Shaping a nanobody against an antibiotic biosynthesis monooxygenase

The target is an antibiotic biosynthesis monooxygenase from Bacillales, or possibly one domain of it. The nanobody's site is a largely helical surface bordered by loops and a strand.

Target sequence: MIIVHANLQIKPDQEEAFLREVKAVIEATRKEEGNLSYELKKSVDQEHHYTMIELWKDMEAAQSHNTSEHFASFVNQARSLLAAPMELNLYKAERIQL

Starting nanobody: QVQLQESGGGSVQAGGSLRLSCVASGSITKIRFMDWYRQAPGKQRELVAGISSDGDIIYGDFVKGRFTISRDNAKNTVYLQMDSLKPEDTAVYYCAAFVLTPSGFNGYYWGHGTQVTVSS

Folding the sequences together gives this model.
Amino acid sequence: MIIVHANLQIKPDQEEAFLREVKAVIEATRKEEGNLSYELKKSVDQEHHYTMIELWKDMEAAQSHNTSEHFASFVNQARSLLAAPMELNLYKAERIQL
Amino acid sequence: QVQLQESGGGSVQAGGSLRLSCVASGSITKIRFMDWYRQAPGKQRELVAGISSDGDIIYGDFVKGRFTISRDNAKNTVYLQMDSLKPEDTAVYYCAAFVLTPSGFNGYYWGHGTQVTVSS
Repeated sequence: MIIVHANLQIKPDQEEAFLREVKAVIEATRKEEGNLSYELKKSVDQEHHYTMIELWKDMEAAQSHNTSEHFASFVNQARSLLAAPMELNLYKAERIQL
Repeated sequence: QVQLQESGGGSVQAGGSLRLSCVASGSITKIRFMDWYRQAPGKQRELVAGISSDGDIIYGDFVKGRFTISRDNAKNTVYLQMDSLKPEDTAVYYCAAFVLTPSGFNGYYWGHGTQVTVSS
């Protein structure tokens, strides 16, 4: 299982525009066969900070997402809305059953 | 391995001009976009200008028509023409690229930075 954290710092006056732009990539990504989860989370204590939390079945699914048009379009459209460059962190992980 | 190398920085008087260059090299499947950022002491990096593989151009709000981004497709090179320079433009200027590598993943790659100093 591949976990991705995309950390996003949004310009204060661009938050509404960002939330509009992100809807399309969320909807398209959740239709990808290897997508297990795709959730945008807002920080409670860092204003205008968001993280996209992504779970992918395997490396191939994560790679397919990275080459998709909806991902490329979102990154290109959103980068002018960010206060800082996007941070991408990838982890290889197994879910621990409790 | 993707490397970005900036050049063309230096010192200039207010109202002057400089032209920055950035060359991308290494293991590249596709450059999604190349951008210029700047960072003044004690401040966060901010977007100056960017150009995508499709030719879309963006500018930071502070640019106000003073800077022009362009590409040389044959050289994997992006340029920043900076005109009507002001003392507040003094910063380290960084080239950044969002690149699809043979790994099948996109990543951000950063140059070392080039100093631009504008004296009053």

All structures and outcomes here come from computational prediction of the interface, not from measurement. Residues are numbered sequentially along each chain, not by an antibody scheme. Each round mutates the template, the best nanobody so far, and is compared with it.

What happens on changing isoleucine 58 to lysine, phenylalanine 98 to tryptophan and glycine 107 to threonine? Ile58 in CDR2 rests on the target's Arg79. In CDR3, Phe98 meets target Phe71 and Val75, while Gly107 has no steady partner.

The mutations are predicted to stabilize the complex, and all three enter the template. Trp98 keeps both contacts and adds target Met86 and Leu88, Lys58 lies against target Asn76, and Thr107 grazes Leu88. The larger ring probably fills this hydrophobic patch better, though no single mutation can be credited.

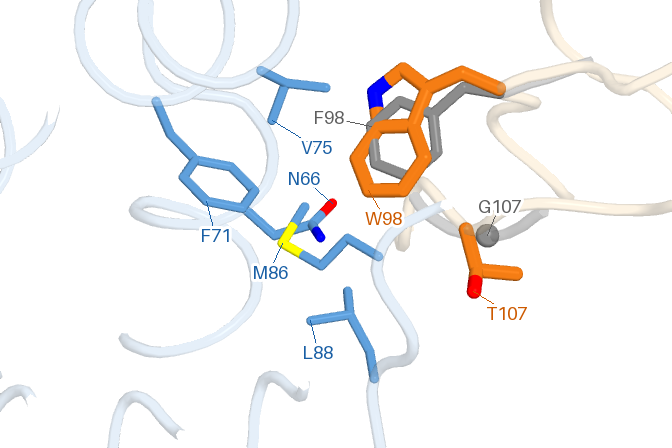
Phenylalanine 98 to tryptophan and glycine 107 to threonine, with old side chains gray, new ones orange, and target Phe71, Val75, Met86 and Leu88 blue. Throughout, dashed lines are the polar contacts of just the one model drawn; the discussion ignores those that don't recur across predictions.

How about glycine 50 to serine with tyrosine 108 to glutamine? Gly50 in CDR2 only brushes target Arg79, and Tyr108 in CDR3 lies on target Pro85 and Met86.

This pair is predicted to destabilize the complex and is dropped. Ser50 hydrogen-bonds to Arg79, while Gln108 keeps Pro85 and hydrogen-bonds to the backbone of Met86. The new polar bonds may not repay the lost aromatic packing.

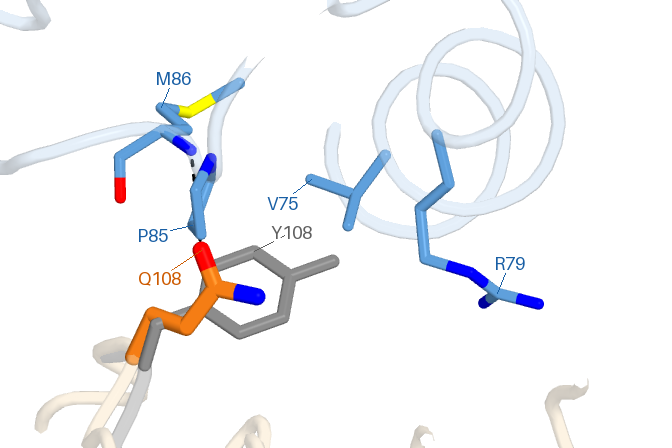
Tyrosine 108 to glutamine, near target Val75, Arg79, Pro85 and Met86.

What comes of glycine 50 to glutamine and serine 103 to leucine? Gly50 skims target Arg79, and Ser103 in CDR3 hydrogen-bonds through its backbone to target Gln63.

Predicted stability is about the same, so the template stays. Gln50 leans on Arg79, and Leu103 keeps the backbone bond, which needs no particular side chain. Losses elsewhere may offset the added packing: binder Lys58 leaves target Asn76, and binder Asn106 loses its bond to the backbone of target Asn66.

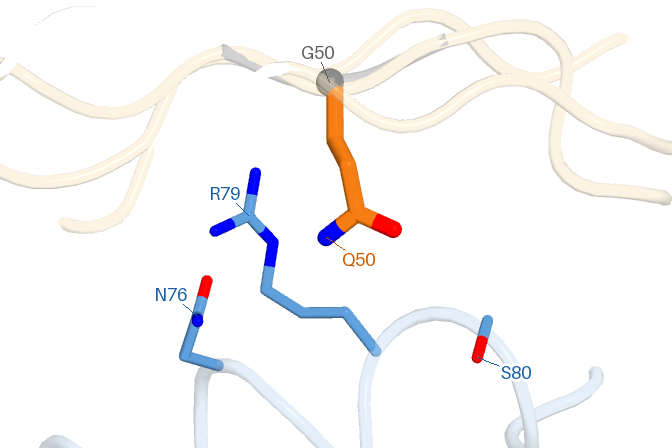
Glycine 50 to glutamine, near target Asn76, Arg79 and Ser80.

What if a round combines phenylalanine 33 to tyrosine, aspartate 35 to alanine and lysine 58 to leucine? In CDR1, Phe33 covers target Val75 and Arg79, and Asp35 forms a salt bridge with that arginine. Lys58 touches target Asn76.

The combination is predicted to destabilize the complex and is set aside. Tyr33 loses Val75, Ala35 has no steady contact, and Leu58 shifts to target Arg79 and Ser80. Removing the salt bridge is a plausible cost, as is uncovering Val75.

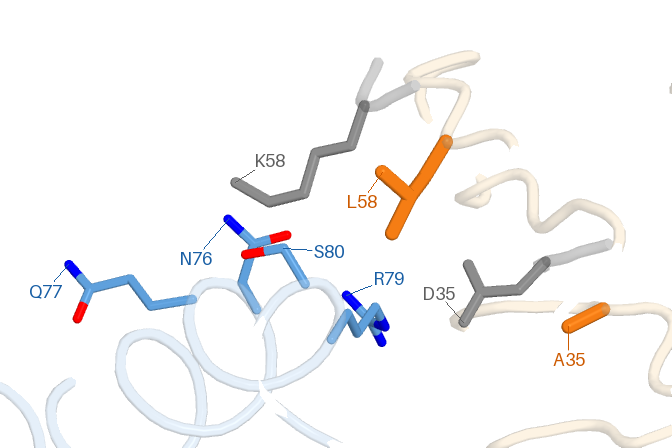
Lysine 58 to leucine and aspartate 35 to alanine, near target Asn76, Arg79 and Ser80.

How do aspartate 56 to tyrosine, lysine 58 to leucine and glycine 104 to tyrosine fare? Asp56 in CDR2 grazes target Asn76, where Lys58 rests. Gly104 in CDR3 lightly touches target Gln63, Asn66 and Thr67.

Together they are predicted to destabilize the complex, and none is kept. Tyr56 finds no steady partner, Leu58 only skims Asn76 and Arg79, and Tyr104 just reaches Gln63. The added hydrophobic bulk seems to find nowhere to settle.

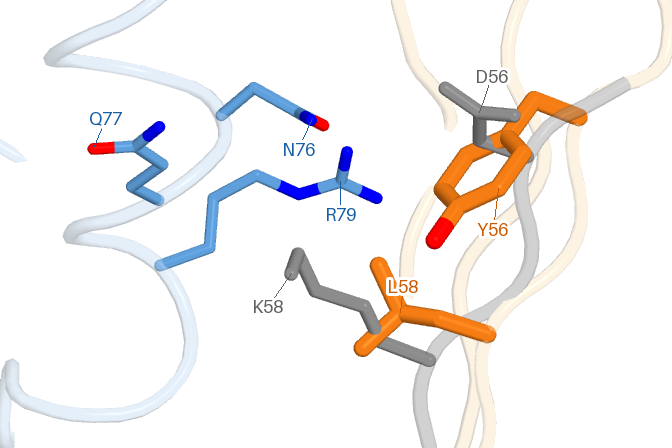
Lysine 58 to leucine and aspartate 56 to tyrosine, near target Asn76, Gln77 and Arg79.

What follows from phenylalanine 33 to glutamate and phenylalanine 105 to tryptophan? Phe33 sits on target Val75 and Arg79, while Phe105 in CDR3 nestles among target Met59, Ala62, Gln63, Asn66 and Leu90.

This round is predicted to destabilize the complex greatly, and the template stands. Trp105 keeps the same partners. Glu33 gains a salt bridge to Arg79 but gives up Val75, and binder Asp35, Leu47 and Lys58 all lose packing. The extra charge appears a poor substitute for the ring, although the bulkier Trp105 could contribute.

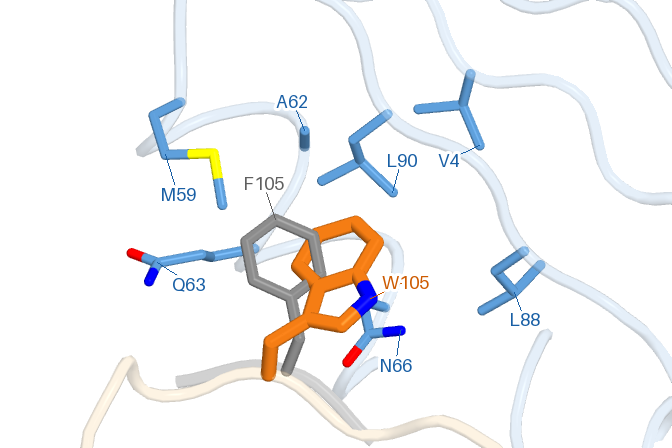
Phenylalanine 105 to tryptophan, among target Met59, Ala62, Gln63, Asn66 and Leu90.

What about aspartate 35 to serine, aspartate 56 to proline and asparagine 106 to arginine? Asp35 pairs with target Arg79, Asp56 brushes target Asn76, and Asn106 in CDR3 hydrogen-bonds with target Asn66.

The set is predicted to destabilize the complex severely and is discarded. The nanobody cannot be placed reliably, so its contacts are unknown. Possible causes include removing Arg79's acidic partner, constraining CDR2 with proline and putting a positive charge at binder position 106.

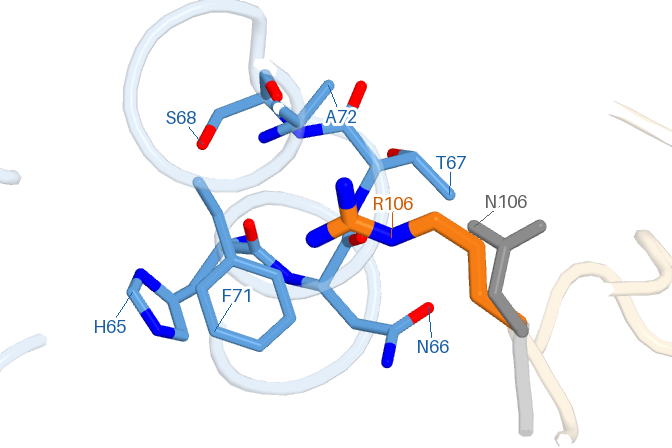
Asparagine 106 to arginine, overlaid on the template's pose near target Asn66, Thr67 and Phe71.

Where do phenylalanine 105 to leucine and tyrosine 108 to phenylalanine lead? Phe105 occupies the patch around target Met59 and Leu90, and Tyr108 contacts target Pro85 and Met86.

The complex is predicted to be about as stable as before, and neither mutation is adopted. Leu105 holds target Gln63, Asn66 and Leu90 but loses Met59 and Ala62, while Phe108 keeps its partners and adds target Val75. Loss and gain may cancel, or both may be minor.

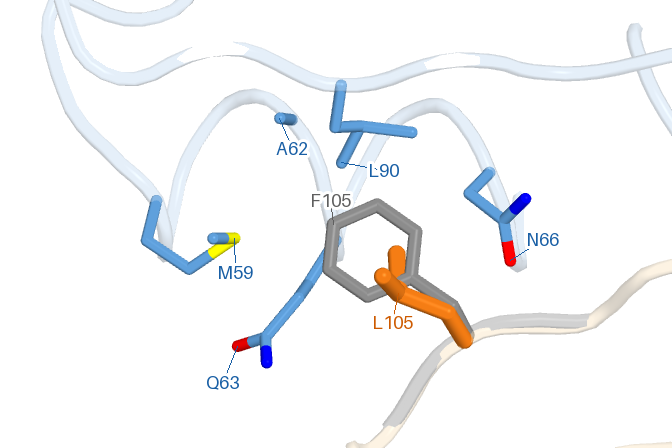
Phenylalanine 105 to leucine, among target Met59, Ala62, Gln63, Asn66 and Leu90.

What is the effect of phenylalanine 33 to valine with glycine 50 to tryptophan? Phe33 spans target Val75 and Arg79, and Gly50 scarcely reaches the arginine.

These mutations are predicted to destabilize the complex and are left behind. Both new side chains press on Arg79, and binder Tyr108 gains a hydrogen bond to it, but Val33 misses Val75 and binder Lys58 leaves target Asn76. More contact with the arginine apparently cannot replace what is lost.

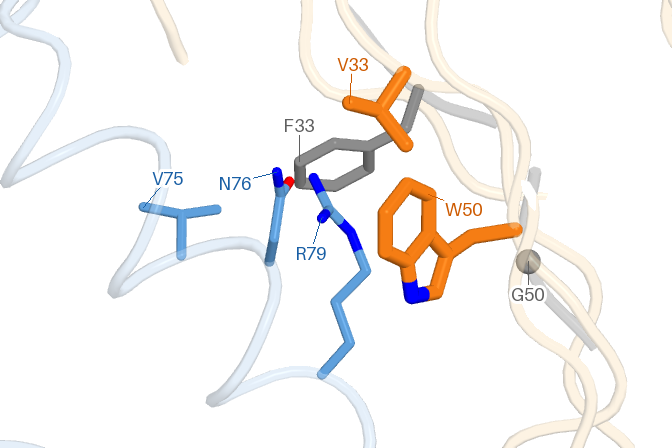
Phenylalanine 33 to valine and glycine 50 to tryptophan, near target Val75, Asn76 and Arg79.

What if phenylalanine 33 to glutamate comes with leucine 100 to asparagine? Phe33 lies across target Val75 and Arg79, and Leu100 in CDR3 grazes target Thr67.

The pair is predicted to destabilize the complex sharply, leaving the template as it is. Glu33 again trades Val75 for a salt bridge, with the same neighboring packing losses, and Asn100 has no steady contact. Binder Lys58 also ends up near the like charge of Arg79. Two similar results with different companions point toward Glu33 as the cause.

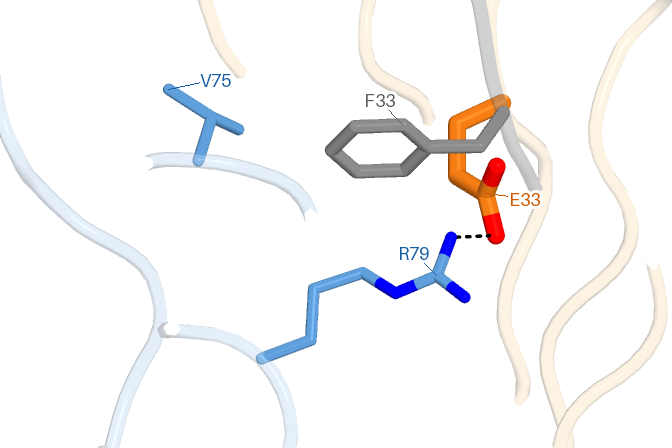
Phenylalanine 33 to glutamate, beside target Val75 and Arg79.

How does the template respond to phenylalanine 33 to tyrosine and aspartate 35 to lysine? Both original residues touch target Arg79, Asp35 with a salt bridge, and Phe33 also meets target Val75.

This variant is predicted to destabilize the complex greatly and is not kept. No dependable binding geometry emerges, but a lysine replacing the acid would be expected to repel Arg79.

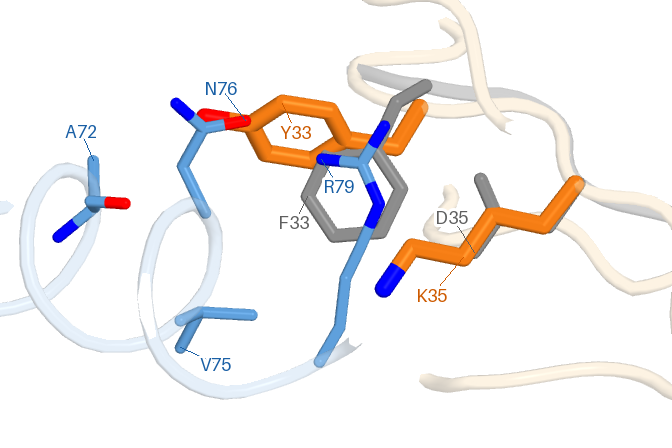
Phenylalanine 33 to tyrosine and aspartate 35 to lysine, overlaid on the template's pose near target Val75, Asn76 and Arg79.

What do serine 53 to aspartate and asparagine 106 to tyrosine do? Ser53 in CDR2 has no steady target contact, while Asn106 bonds to target Asn66 through both backbone and side chain.

They are predicted to stabilize the complex, and both join the template. Tyr106 retains the backbone bond and settles against target Thr67, while Asp53 has no steady partner and binder Asp35 loses packing on target Arg79. The ring's new contact may help, though an indirect effect of Asp53 is possible.

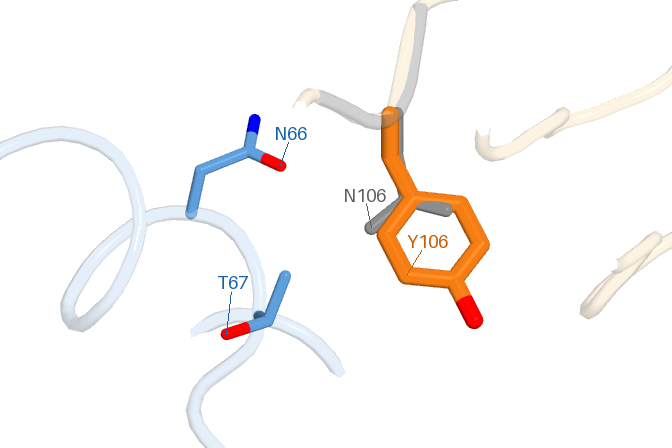
Asparagine 106 to tyrosine, beside target Asn66 and Thr67.

What happens with phenylalanine 105 to isoleucine and tyrosine 106 to asparagine? Phe105 contacts target Met59, Ala62, Gln63, Asn66 and Leu90, and Tyr106 engages target Asn66 and Thr67.

Predicted stability hardly moves, and the template is retained. Ile105 loses only Ala62, and Asn106 exchanges Thr67 for a side-chain hydrogen bond to Asn66. Both positions seem to allow alternatives, which cautions against crediting Tyr106 alone for the previous round.

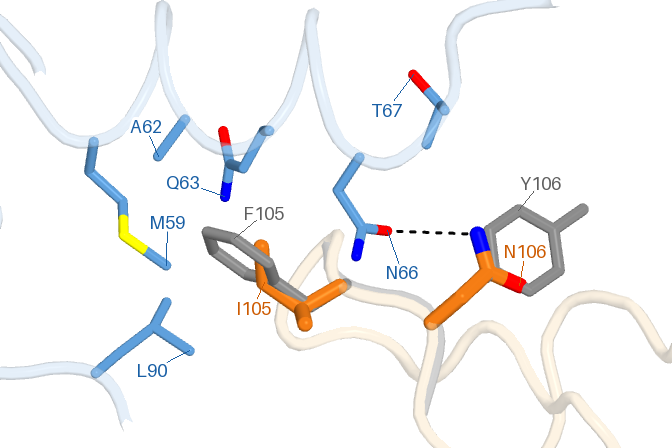
Phenylalanine 105 to isoleucine and tyrosine 106 to asparagine, near target Met59, Ala62, Asn66, Thr67 and Leu90.

How about proline 102 to serine and tyrosine 108 to tryptophan? Pro102 in CDR3 has no steady partner, and in this template Tyr108 only skims target Val75, Arg79 and Met86.

The round is predicted to stabilize the complex, so both mutations are carried forward. Trp108 packs against all three residues, while Ser102 makes no steady contact. Binder Asp35 regains its packing on Arg79, and binder Trp98 shifts from target Leu88 to Met86. The broader ring probably closes a gap, though removing proline may also let the loop adjust.

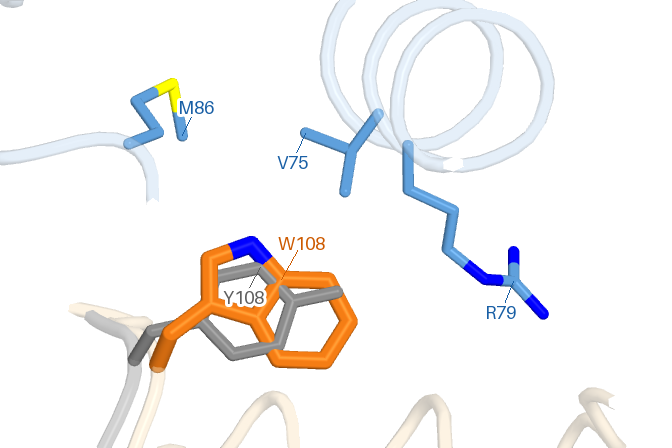
Tyrosine 108 to tryptophan, beside target Val75, Arg79 and Met86.

What results from serine 103 to alanine and tyrosine 106 to lysine? Their backbones bond to target Gln63 and Asn66 respectively, and Tyr106 also rests on target Thr67.

The change is predicted to destabilize the complex and is dropped. Both backbone bonds survive, but Lys106 loses Thr67. Binder Trp98 also loses target Met86, while binder Trp108 gains target Pro85. Lysine may suffer from supplying neither tyrosine's packing nor asparagine's side-chain bond.

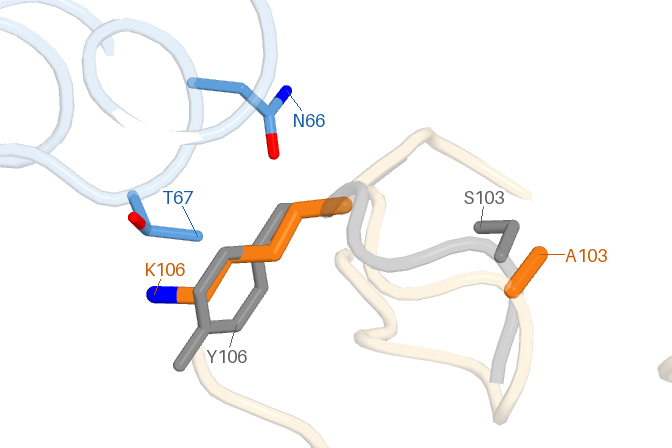
Tyrosine 106 to lysine and serine 103 to alanine, with target Asn66 and Thr67.

What comes of phenylalanine 33 to tyrosine, glycine 50 to tyrosine and phenylalanine 105 to alanine? Phe33 covers target Val75 and Arg79, Gly50 brushes that arginine, and Phe105 fills the patch around target Met59 and Leu90.

The trio is predicted to destabilize the complex severely, and the template holds. The modelled placement is too uncertain to give contacts. Alanine probably leaves its patch unfilled, and the two tyrosines may crowd Arg79.

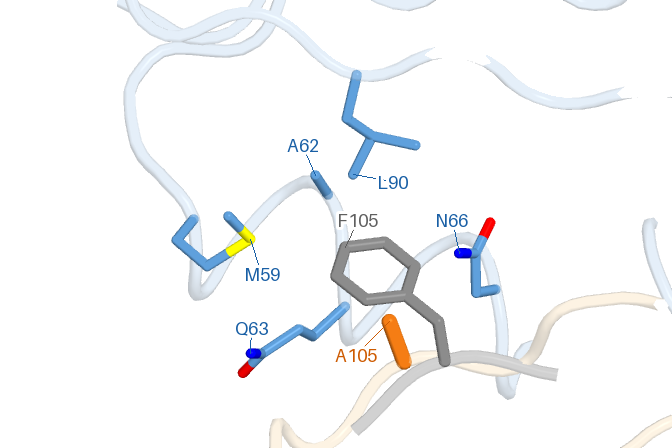
Phenylalanine 105 to alanine, among target Met59, Ala62, Gln63, Asn66 and Leu90.

The best design overall is the template from round 14, carrying Asp53, Lys58, Trp98, Ser102, Tyr106, Thr107 and Trp108. It is predicted to form a far more stable complex than the starting nanobody, and its interface is modelled with confidence.

Final nanobody: QVQLQESGGGSVQAGGSLRLSCVASGSITKIRFMDWYRQAPGKQRELVAGISDDGDIKYGDFVKGRFTISRDNAKNTVYLQMDSLKPEDTAVYYCAAWVLTSSGFYTWYWGHGTQVTVSS

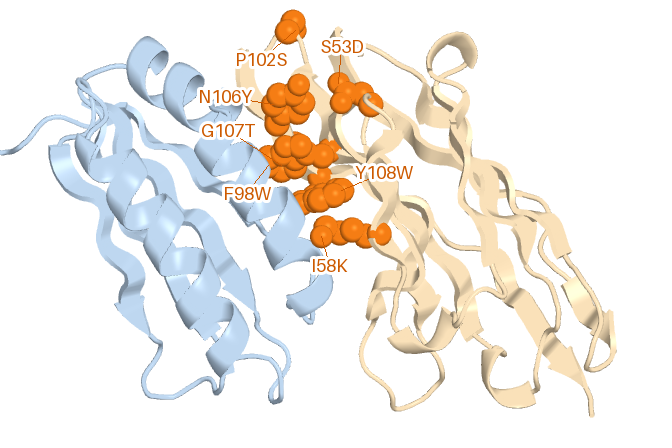
The whole final complex, with the target pale blue, the binder pale orange and side chains that differ from the start as orange spheres.

What does this target want from a binder? The predictions favor broad aromatic side chains over target Phe71, Val75 and Met86, supplied by binder Trp98 and Trp108. At target Arg79 they favor an acid at binder position 35 and a phenylalanine at 33 that also reaches Val75. Binder position 105 suits a sizeable hydrophobic residue, with leucine and isoleucine apparently tolerated in place of phenylalanine, and 106 suits tyrosine or asparagine. The backbones of binder residues 103 and 106 bond to target Gln63 and Asn66. Around this core, binder Arg32 forms a salt bridge with target Glu69, and binder Leu47, Lys58 and Trp110 rest on target Ser80, Asn76 and Pro85 respectively.

Because the mutations come in groups, these preferences are inferences. The predictions argue against replacing binder Phe33, especially with glutamate, and against removing or reversing the charge of Asp35. They also disfavor binders with leucine at 58, alanine at 105, a positive charge at 106 or glutamine at 108, and they show no benefit from enlarging Gly50.